# Side-chain replacements in a minibinder against a TerB family protein

The target is a TerB family tellurite resistance protein from a Saprospiraceae bacterium.

Target sequence: MTQGFEALNDQEFGILKDAIAWITLIIANADGKIDERETEWAQKLTKIRSYNNPSFLNAFYEEVGKEFSDTLDGLMKNLPEDKNEATAMLSGKLEQVNAILPCLDNTVAYELYHSYKSFAKHVAKASGGFLGMMSISTEESLLMELPMIEPISIDEEE

Starting minibinder sequence: SPEEERAFRDQVDDVMLLFFERVAANPPGSDPDERREYLRRLLEDLLGGIDVSERVKRQARRVVEGLLEEMERQQ

Structure prediction before any mutation:
Amino acid sequence: MTQGFEALNDQEFGILKDAIAWITLIIANADGKIDERETEWAQKLTKIRSYNNPSFLNAFYEEVGKEFSDTLDGLMKNLPEDKNEATAMLSGKLEQVNAILPCLDNTVAYELYHSYKSFAKHVAKASGGFLGMMSISTEESLLMELPMIEPISIDEEE
Amino acid sequence: SPEEERAFRDQVDDVMLLFFERVAANPPGSDPDERREYLRRLLEDLLGGIDVSERVKRQARRVVEGLLEEMERQQ
């Protein structure tokens, strides 16, 4: 099992990996139409993050990147046309993370939680077009906070 | 602090978004050696024109070098 994720079985780790694709789509579909620029950027971002994090997160994103395109394609084929139904479906999938993150060491869970939020934010930034010239929509602003995922706080020593 | 480290990583991601936007606007040719040098030059031109720390610039260079190495392994 990837460093930092040894407490998980393959299915639990798969859910944490798939969450990156779910985040991508919940943001990309927030305006009712998937923008290929957001999904293309998300794929590049999974590769960038395999170099730009603590070692356990680099390894996590390397594993995500292996399946990301296939996972994303499969999700898009089954995504409801109605944006509210699509958001509800993806939110439900993301809620599965809540049972898994507490099983990790607190530092690992904390860093992964904030990595998810940062990923969502950078997907939303790509919706602004090249050079960041467009604003993030109200729907994207709410969804990029990932309200369906319970926040992880760093533990105090005492 | 965790907040400072996250801000650093966010800045690197911001630089990388700008880099890929420039690549999309000015695509390289197909020759692998010319493409590698073009992409390195494009990054240095970008880094010279933005106001970010040297730490962010160094990390952006590492990310691009890693991406270039990966592209060569897949060829």
């Amino acid at each position: 099992m990837t460093q930092g994720f040894e407490a998980l079985n393959d299915q639990e780790f798969g859910i944490l990996k798939d969450a990156i694709a779910w985040i991508t789509l919940i943001i990309a579909n927030a305006d009712g139409k998937i923008d290929e620029r957001e999904t293309e950027w998300a794929q590049k971002l999974t590769k960038i993050r395999s170099y730009n994090n603590p070692s356990f997160l680099n390894a996590f994103y390397e594993e995500v990147g292996k399946e990301f395109s296939d996972t994303l394609d499969g999700l898009m084929k089954n995504l409801p046309e109605d944006k509210n139904e699509a958001t509800a479906m993806l939110s439900g999938k993301l809620e599965q993370v809540n049972a898994i993150l507490p099983c990790l060491d607190n530092t690992v869970a904390y860093e992964l939680y904030h990595s998810y939020k940062s990923f969502a934010k950078h997907v939303a930034k790509a919706s602004g077009g090249f050079l960041g010239m467009m604003s993030i929509s109200t729907e994207e602003s709410l969804l990029m906070e990932l309200p369906m995922i319970e926040p992880i706080s760093i533990d105090e020593e005492e | 602090s965790p907040e400072e480290e996250r801000a650093f990583r966010d800045q690197v991601d911001d630089v990388m978004l700008l880099f890929f936007e420039r690549v999309a606007a000015n695509p390289p040719g197909s020759d692998p050696d010319e493409r590698r040098e073009y992409l390195r030059r494009l990054l240095e031109d970008l880094l010279g024109g933005i106001d970010v720390s040297e730490r962010v610039k160094r990390q952006a260079r590492r990310v691009v070098e890693g991406l270039l190495e990966e592209m060569e392994r897949q060829q």

All structures and binding changes here are computed predictions, not measurements.

## Design 1

Is P2R harmful or helpful?

Prediction: Helpful, apparently, and this design becomes the incumbent, the best so far and the basis for further replacements. Pro2, in the binder's first helix, has no lasting contact with the target. Arg2 lies against target Tyr110 and Ile154 and forms a salt bridge with Glu111, so its length probably extends the interface.

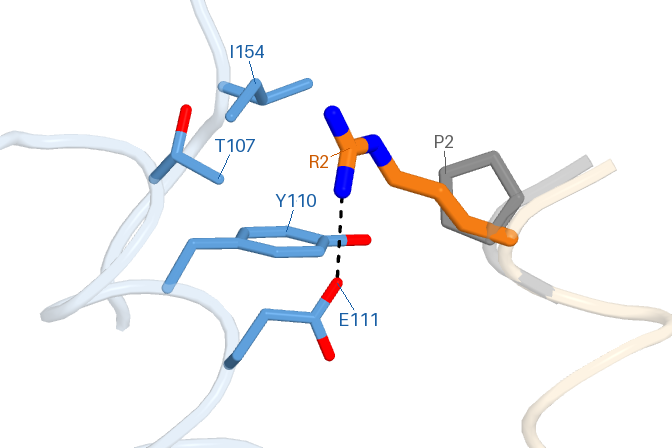
P2R near target Tyr110, Glu111 and Ile154, with the old side chain gray, the new one orange and target residues blue. The close-ups each come from a single predicted structure, whose polar contacts are dashed; the text follows the consensus of the predictions, so the two can differ.

## Design 2

Does D10Q improve complementarity with the target?

Prediction: No, modelled binding worsens sharply. Binder Asp10, in the first helix, hydrogen-bonds with target Ser118 and His122, whereas Gln10 only grazes them and Lys121. Binder Asp13 also loses its hydrogen bond to target Asn52. The longer, neutral amide seems a poor fit for this polar patch.

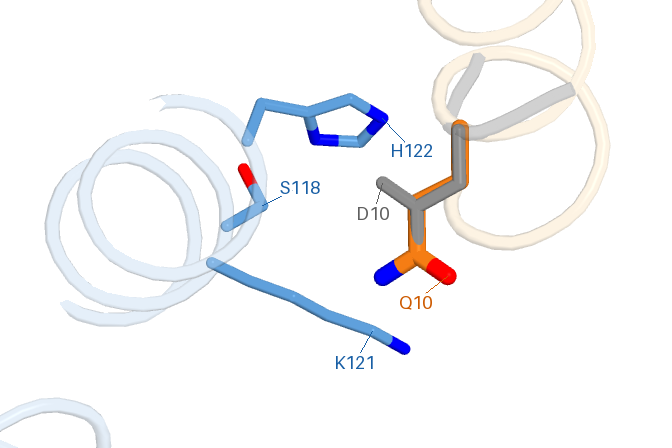
D10Q beside target Ser118, Lys121 and His122.

## Design 3

Should V12W be considered a gain-of-binding variant?

Prediction: No, it is expected to lose a great deal of binding. Binder Val12 rests against target Asn52, but with tryptophan there the complex cannot be modelled reliably. The large indole may crowd the site, though no dependable contacts show this.

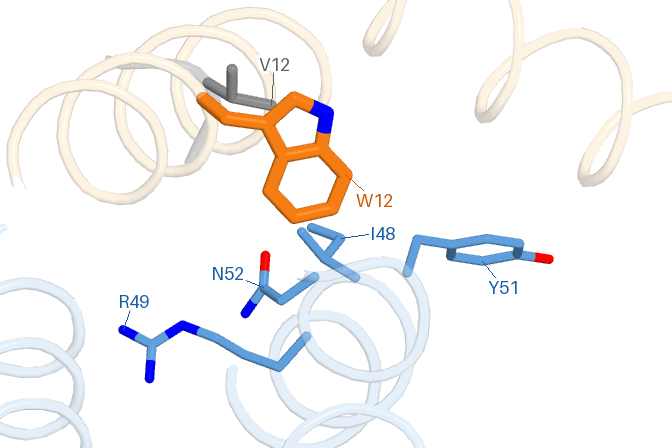
V12W with target Ile48, Arg49, Tyr51 and Asn52.

## Design 4

Compared with the incumbent, does the F20Y version bind better?

Prediction: No, computed binding is on a par, and the incumbent keeps Phe20. Either ring at this first-helix position meets target Trp41, Lys44 and Ile48. Binder Asp10 gains a salt bridge to target Lys121, but the added hydroxyl brings no evident net benefit.

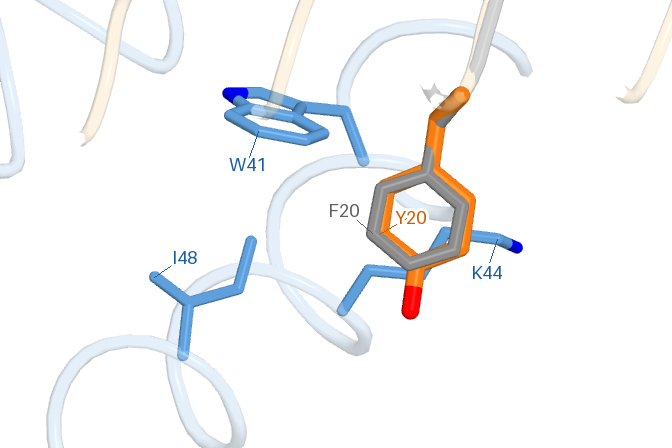
F20Y among target Trp41, Lys44 and Ile48.

## Design 5

True or false: R2Y strengthens binding to the target.

Prediction: False; predicted binding is essentially unchanged, so Arg2 stays. Binder Tyr2 gives up the salt bridge but lies across target Thr107, Tyr110, Glu111, Ile154 and Glu156. A broad aromatic surface seems to compensate for the missing charge pair.

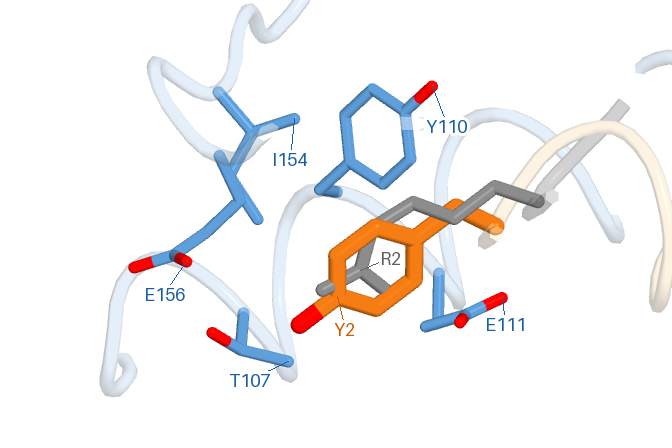
R2Y with target Thr107, Tyr110, Glu111, Ile154 and Glu156.

## Design 6

Does V63L strengthen the binder's hold on the target?

Prediction: No, the modelled hold gets weaker. Val63, in the binder's third helix, touches target Ile48, while Leu63 meets Tyr51 instead. Hydrogen bonds from binder Arg9 and Asp13 to target Asn52 disappear, as does one from binder Gln59 to the target's Tyr51 backbone. The longer side chain may nudge these partners apart.

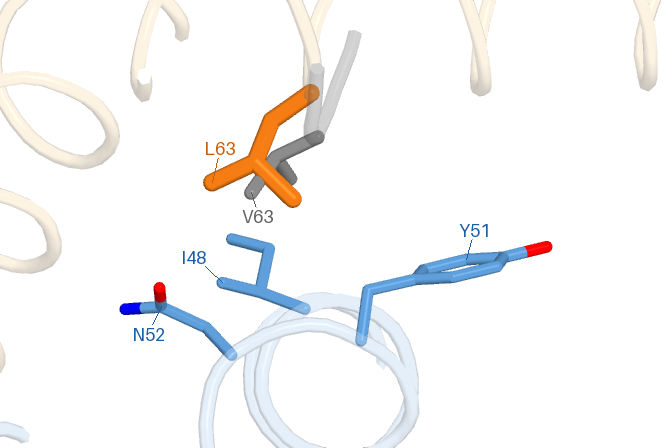
V63L near target Ile48, Tyr51 and Asn52.

## Design 7

Is R2E + D13S harmful or helpful?

Prediction: Very harmful, apparently, and no trustworthy arrangement of the complex emerges. In the incumbent, binder Arg2 pairs with target Glu111, and binder Asp13 with target Arg49. Glutamate could turn the first attraction into repulsion, and serine lacks the charge for the second. Because they change together, neither replacement can be singled out.

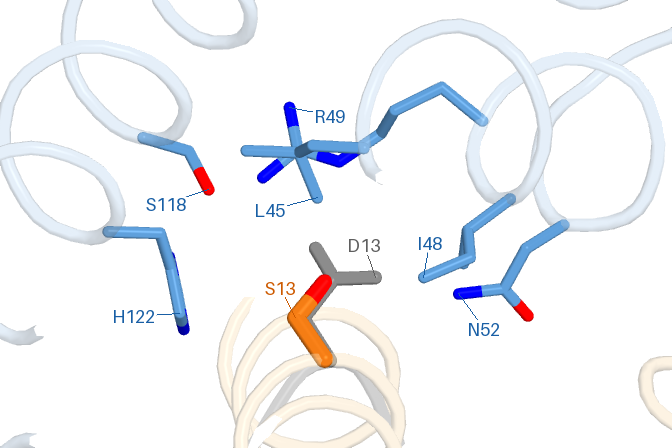
D13S with target Leu45, Arg49, Asn52 and His122.

## Design 8

Does R9Q make the interface more complementary?

Prediction: No, computed binding worsens. Binder Arg9 runs along the target loop of Asn52, Asn53 and Pro54 and forms a salt bridge with Glu111. Gln9 keeps only a backbone hydrogen bond with Asn52, suggesting that arginine's reach, its charge or both contribute.

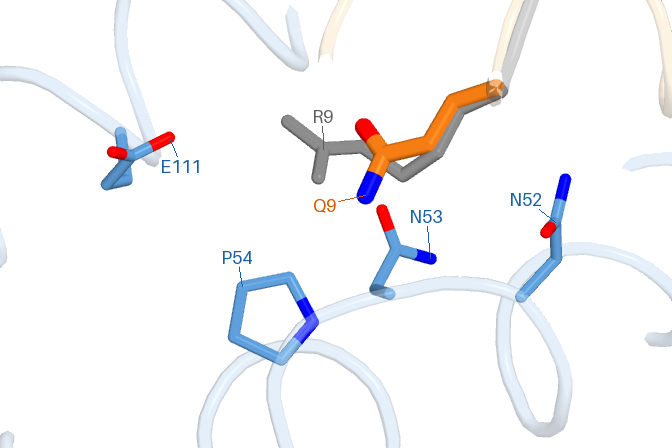
R9Q beside target Asn52, Asn53, Pro54 and Glu111.

## Design 9

Does D13T count as a gain-of-binding variant?

Prediction: No, it is predicted to lose binding. Binder Asp13 sits against target Leu45 and His122, pairs with Arg49 and hydrogen-bonds to Asn52. Thr13 retains only the His122 contact, and nearby packing shifts. A carboxylate probably suits this spot because it can engage a positive charge and a hydrogen-bond donor at once.

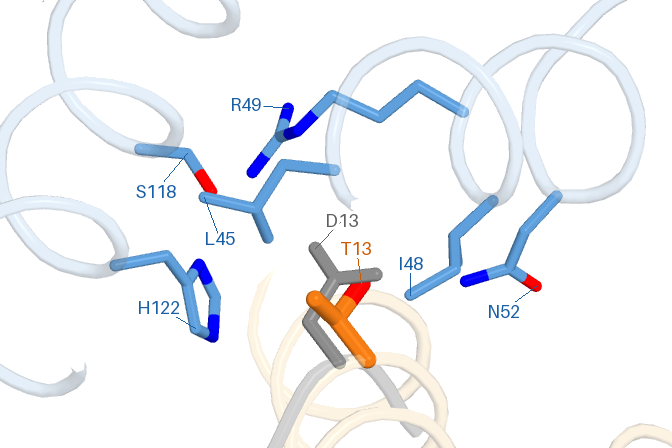
D13T among target Leu45, Arg49, Asn52 and His122.

## Design 10

Has binding improved over the incumbent in the L17A version?

Prediction: No, modelled binding has declined. Binder Leu17 contacts target Trp41, Lys125 and Ala126, whereas Ala17 touches Trp41 and Phe130. The hydrogen bond from binder Asp13 to target Asn52 also goes. A lone methyl group likely fills this largely nonpolar space less well.

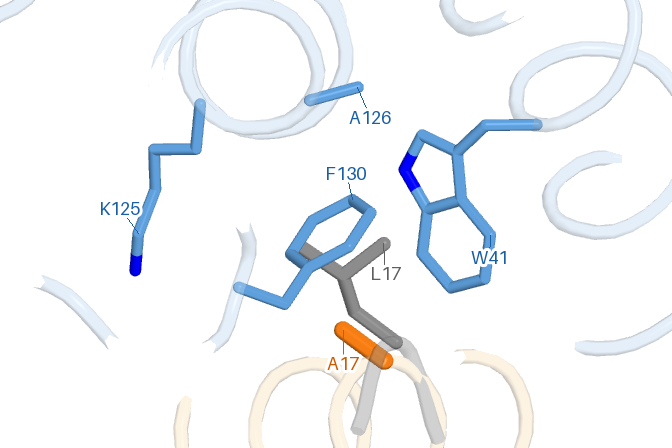
L17A with target Trp41, Lys125, Ala126 and Phe130.

## Design 11

True or false: R6T tightens binding.

Prediction: False; binding is expected to weaken. Binder Arg6 hydrogen-bonds to target Tyr110 and leans on His114, while Thr6 makes no persistent contact. Threonine appears too short to span the gap between the binder's first helix and these rings.

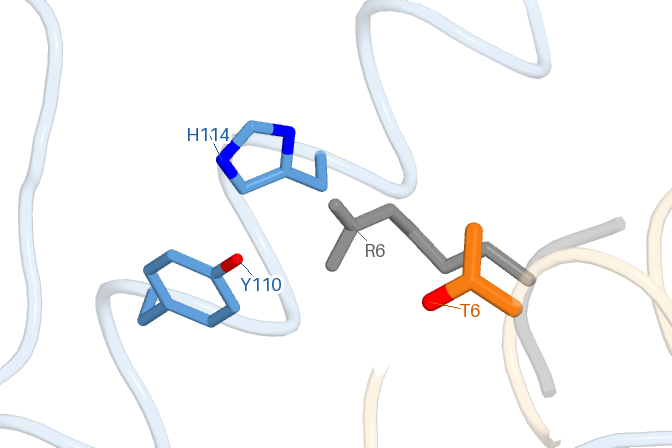
R6T near target Tyr110 and His114.

## Design 12

Does L18K give the binder a firmer grip?

Prediction: No, predicted binding gets weaker. Neither Leu18 nor Lys18 of the binder consistently touches the target, so the contacts do not explain the result. Lysine might disturb the binder's own packing, but that is conjecture.

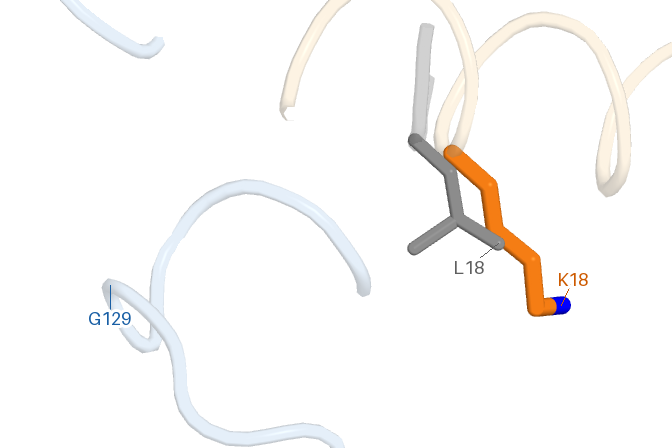
L18K with target Gly129.

## Design 13

Does L67E hurt or help?

Prediction: It hurts, apparently. Leu67, in the binder's third helix, lies against target Lys47 and Tyr51. Glu67 keeps only the Lys47 contact, without forming a salt bridge. Hydrogen bonds from the binder's Gly66 backbone to target Tyr51 and from binder Asp13 to target Asn52 are lost too. Nonpolar contact with the tyrosine seems more useful here than a negative charge.

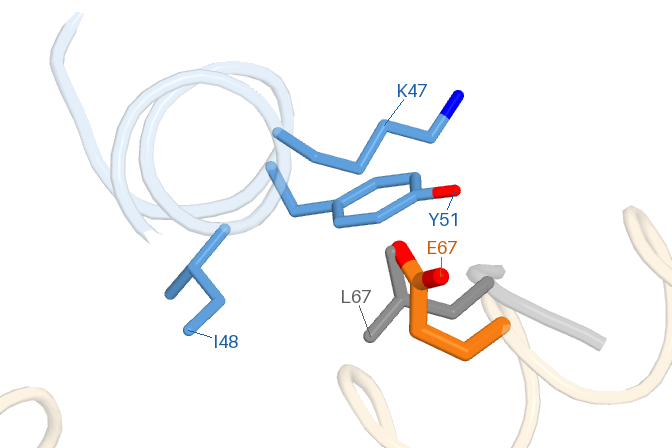
L67E beside target Lys47, Ile48 and Tyr51.

## Design 14

Does F20L improve the fit to the target?

Prediction: No, computed binding worsens. Binder Phe20 spans target Trp41, Lys44 and Ile48, but Leu20 reaches only Lys44, and the contacts of binder Leu17 rearrange. Being hydrophobic is probably not enough, since a flat ring covers more of this target helix.

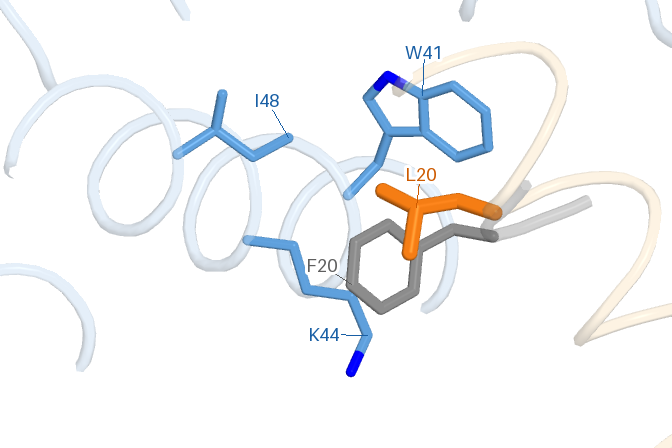
F20L among target Trp41, Lys44 and Ile48.

## Design 15

Should D14S + L67I be considered a gain-of-binding variant?

Prediction: Yes, it gains predicted binding, and both replacements join P2R in the incumbent. Binder Asp14 hydrogen-bonds to target His122 and pairs with Lys125, whereas Ser14 only brushes them. Binder Ile67 keeps leucine's contacts with target Lys47 and Tyr51.

Elsewhere, binder Leu17 trades target Lys125 and Ala126 for Ile48 and His122, and binder Glu21 gains a salt bridge to target Arg37. The first helix may be settling into a better position, but the credit cannot be assigned to either replacement alone.

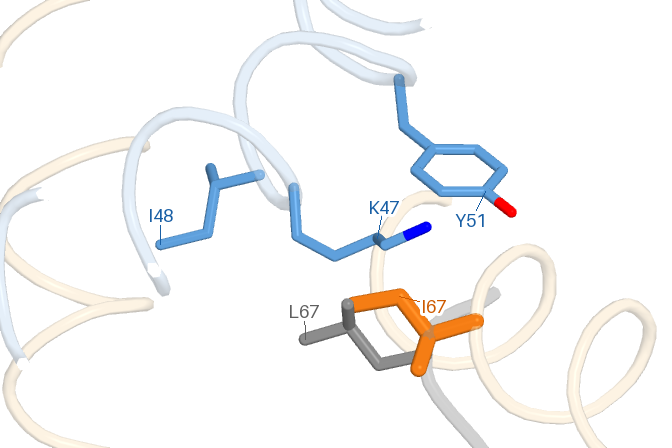
L67I beside target Lys47, Ile48 and Tyr51.

## Design 16

Next to the incumbent, does the E21M version show improved binding?

Prediction: No, modelled binding falls steeply. Binder Glu21 forms a salt bridge with target Arg37 and both touches and hydrogen-bonds to Trp41. Met21 contacts target Trp41 and Phe130 but makes neither polar link, and the added nonpolar contact appears to be a poor exchange.

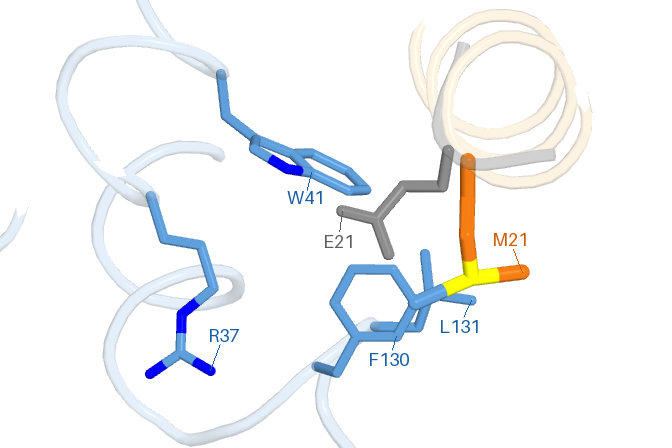
E21M with target Arg37, Trp41, Phe130 and Leu131.

## Design 17

True or false: F20Y strengthens binding when D14S + L67I is present.

Prediction: True, computed binding improves, and Tyr20 enters the incumbent. Both rings contact target Lys44 and Ile48, but binder Leu18 now reaches target Phe130, and binder Val63 reaches target Asn52. The benefit may therefore be indirect. The same replacement is neutral in design 4, so its value seems to depend on the surrounding sequence.

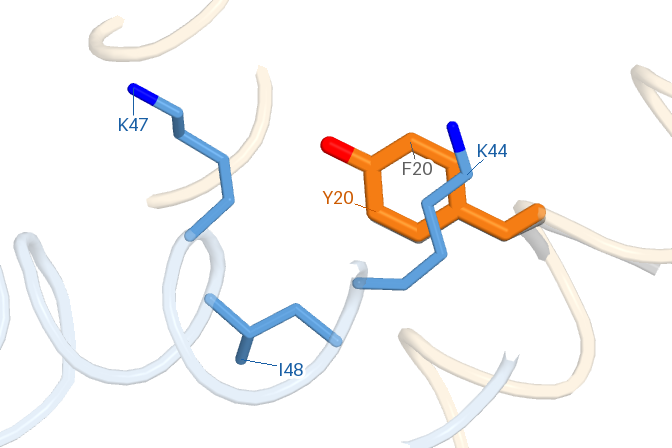
F20Y near target Lys44, Lys47 and Ile48.

## Design 18

Does V12A strengthen how the binder holds the target?

Prediction: No, expected binding is much weaker. Binder Val12 sits against target Asn52, and the alanine version cannot be placed on the target with any certainty. Since tryptophan also fares badly, the position may need a side chain close to valine in size and shape.

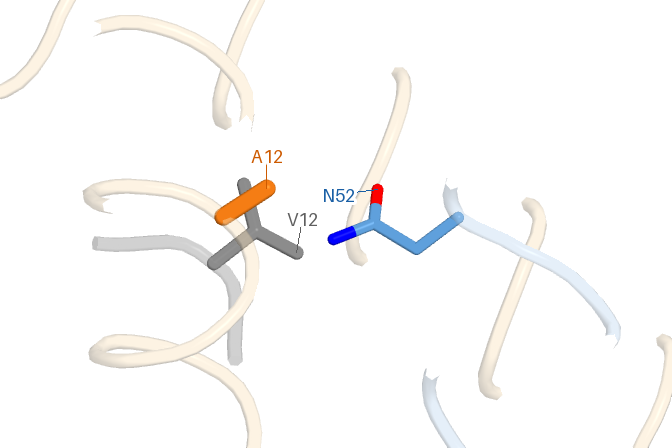
V12A beside target Asn52.

## Design 19

Is I67Y harmful or helpful?

Prediction: Strongly harmful, apparently. Binder Ile67 nestles against target Lys47 and Tyr51, while the tyrosine version yields no reliable bound structure. Its larger ring may not fit there, although there are no dependable new contacts to confirm this.

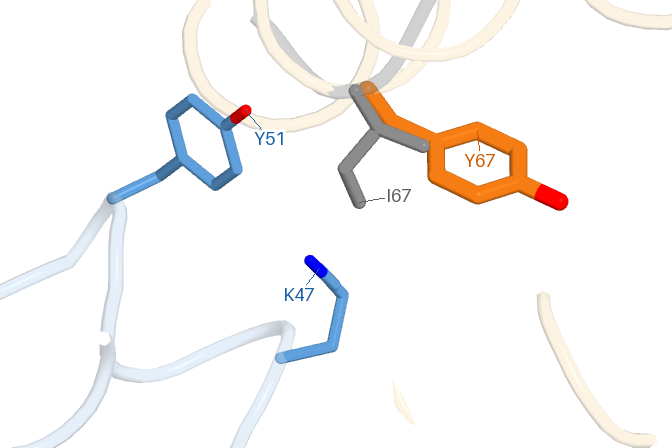
I67Y laid onto the earlier design's pose, with target Lys47 and Tyr51.

## The resulting binder

The best overall is design 17, which carries P2R + D14S + F20Y + L67I. It is predicted to bind far better than the starting minibinder, and its interface is modelled with confidence.

Final sequence: SREEERAFRDQVDSVMLLFYERVAANPPGSDPDERREYLRRLLEDLLGGIDVSERVKRQARRVVEGILEEMERQQ

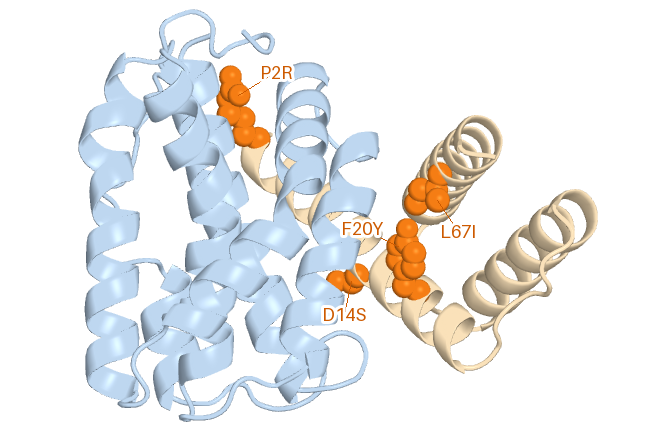
The whole final complex, with the target pale blue, the binder pale orange and the side chains that differ from the start as orange spheres.

## What does this target want from a binder?

The predictions favor a first helix that begins with long side chains. At binder position 2, arginine or tyrosine reaches target Tyr110 and Ile154. Binder Arg6 engages target Tyr110 and His114, and binder Arg9 follows the target loop from Asn52 to Pro54. Short acidic residues are favored in the middle, with binder Asp10 facing target Ser118 and binder Asp13 facing target Arg49 and Asn52. Between them, valine is preferred at position 12.

Farther along, the predictions favor binder Leu17 and an aromatic ring at position 20 against the target helix bearing Trp41, Lys44 and Ile48. Tyrosine comes out ahead of phenylalanine once D14S + L67I is present. In that setting, binder Glu21 supplies polar links to target Arg37 and Trp41, while the salt bridge at binder position 14 appears dispensable. On the binder's third helix, branched nonpolar residues such as Val63 and Ile67 suit the surface around target Tyr51.

The models argue against shortening the binder's Arg6, Arg9 or Leu17, removing the ring at position 20, or neutralizing Asp10, Asp13 or Glu21. They also disfavor lysine at 18, glutamate at 67, added bulk at 63 or 67, and either alanine or tryptophan at 12.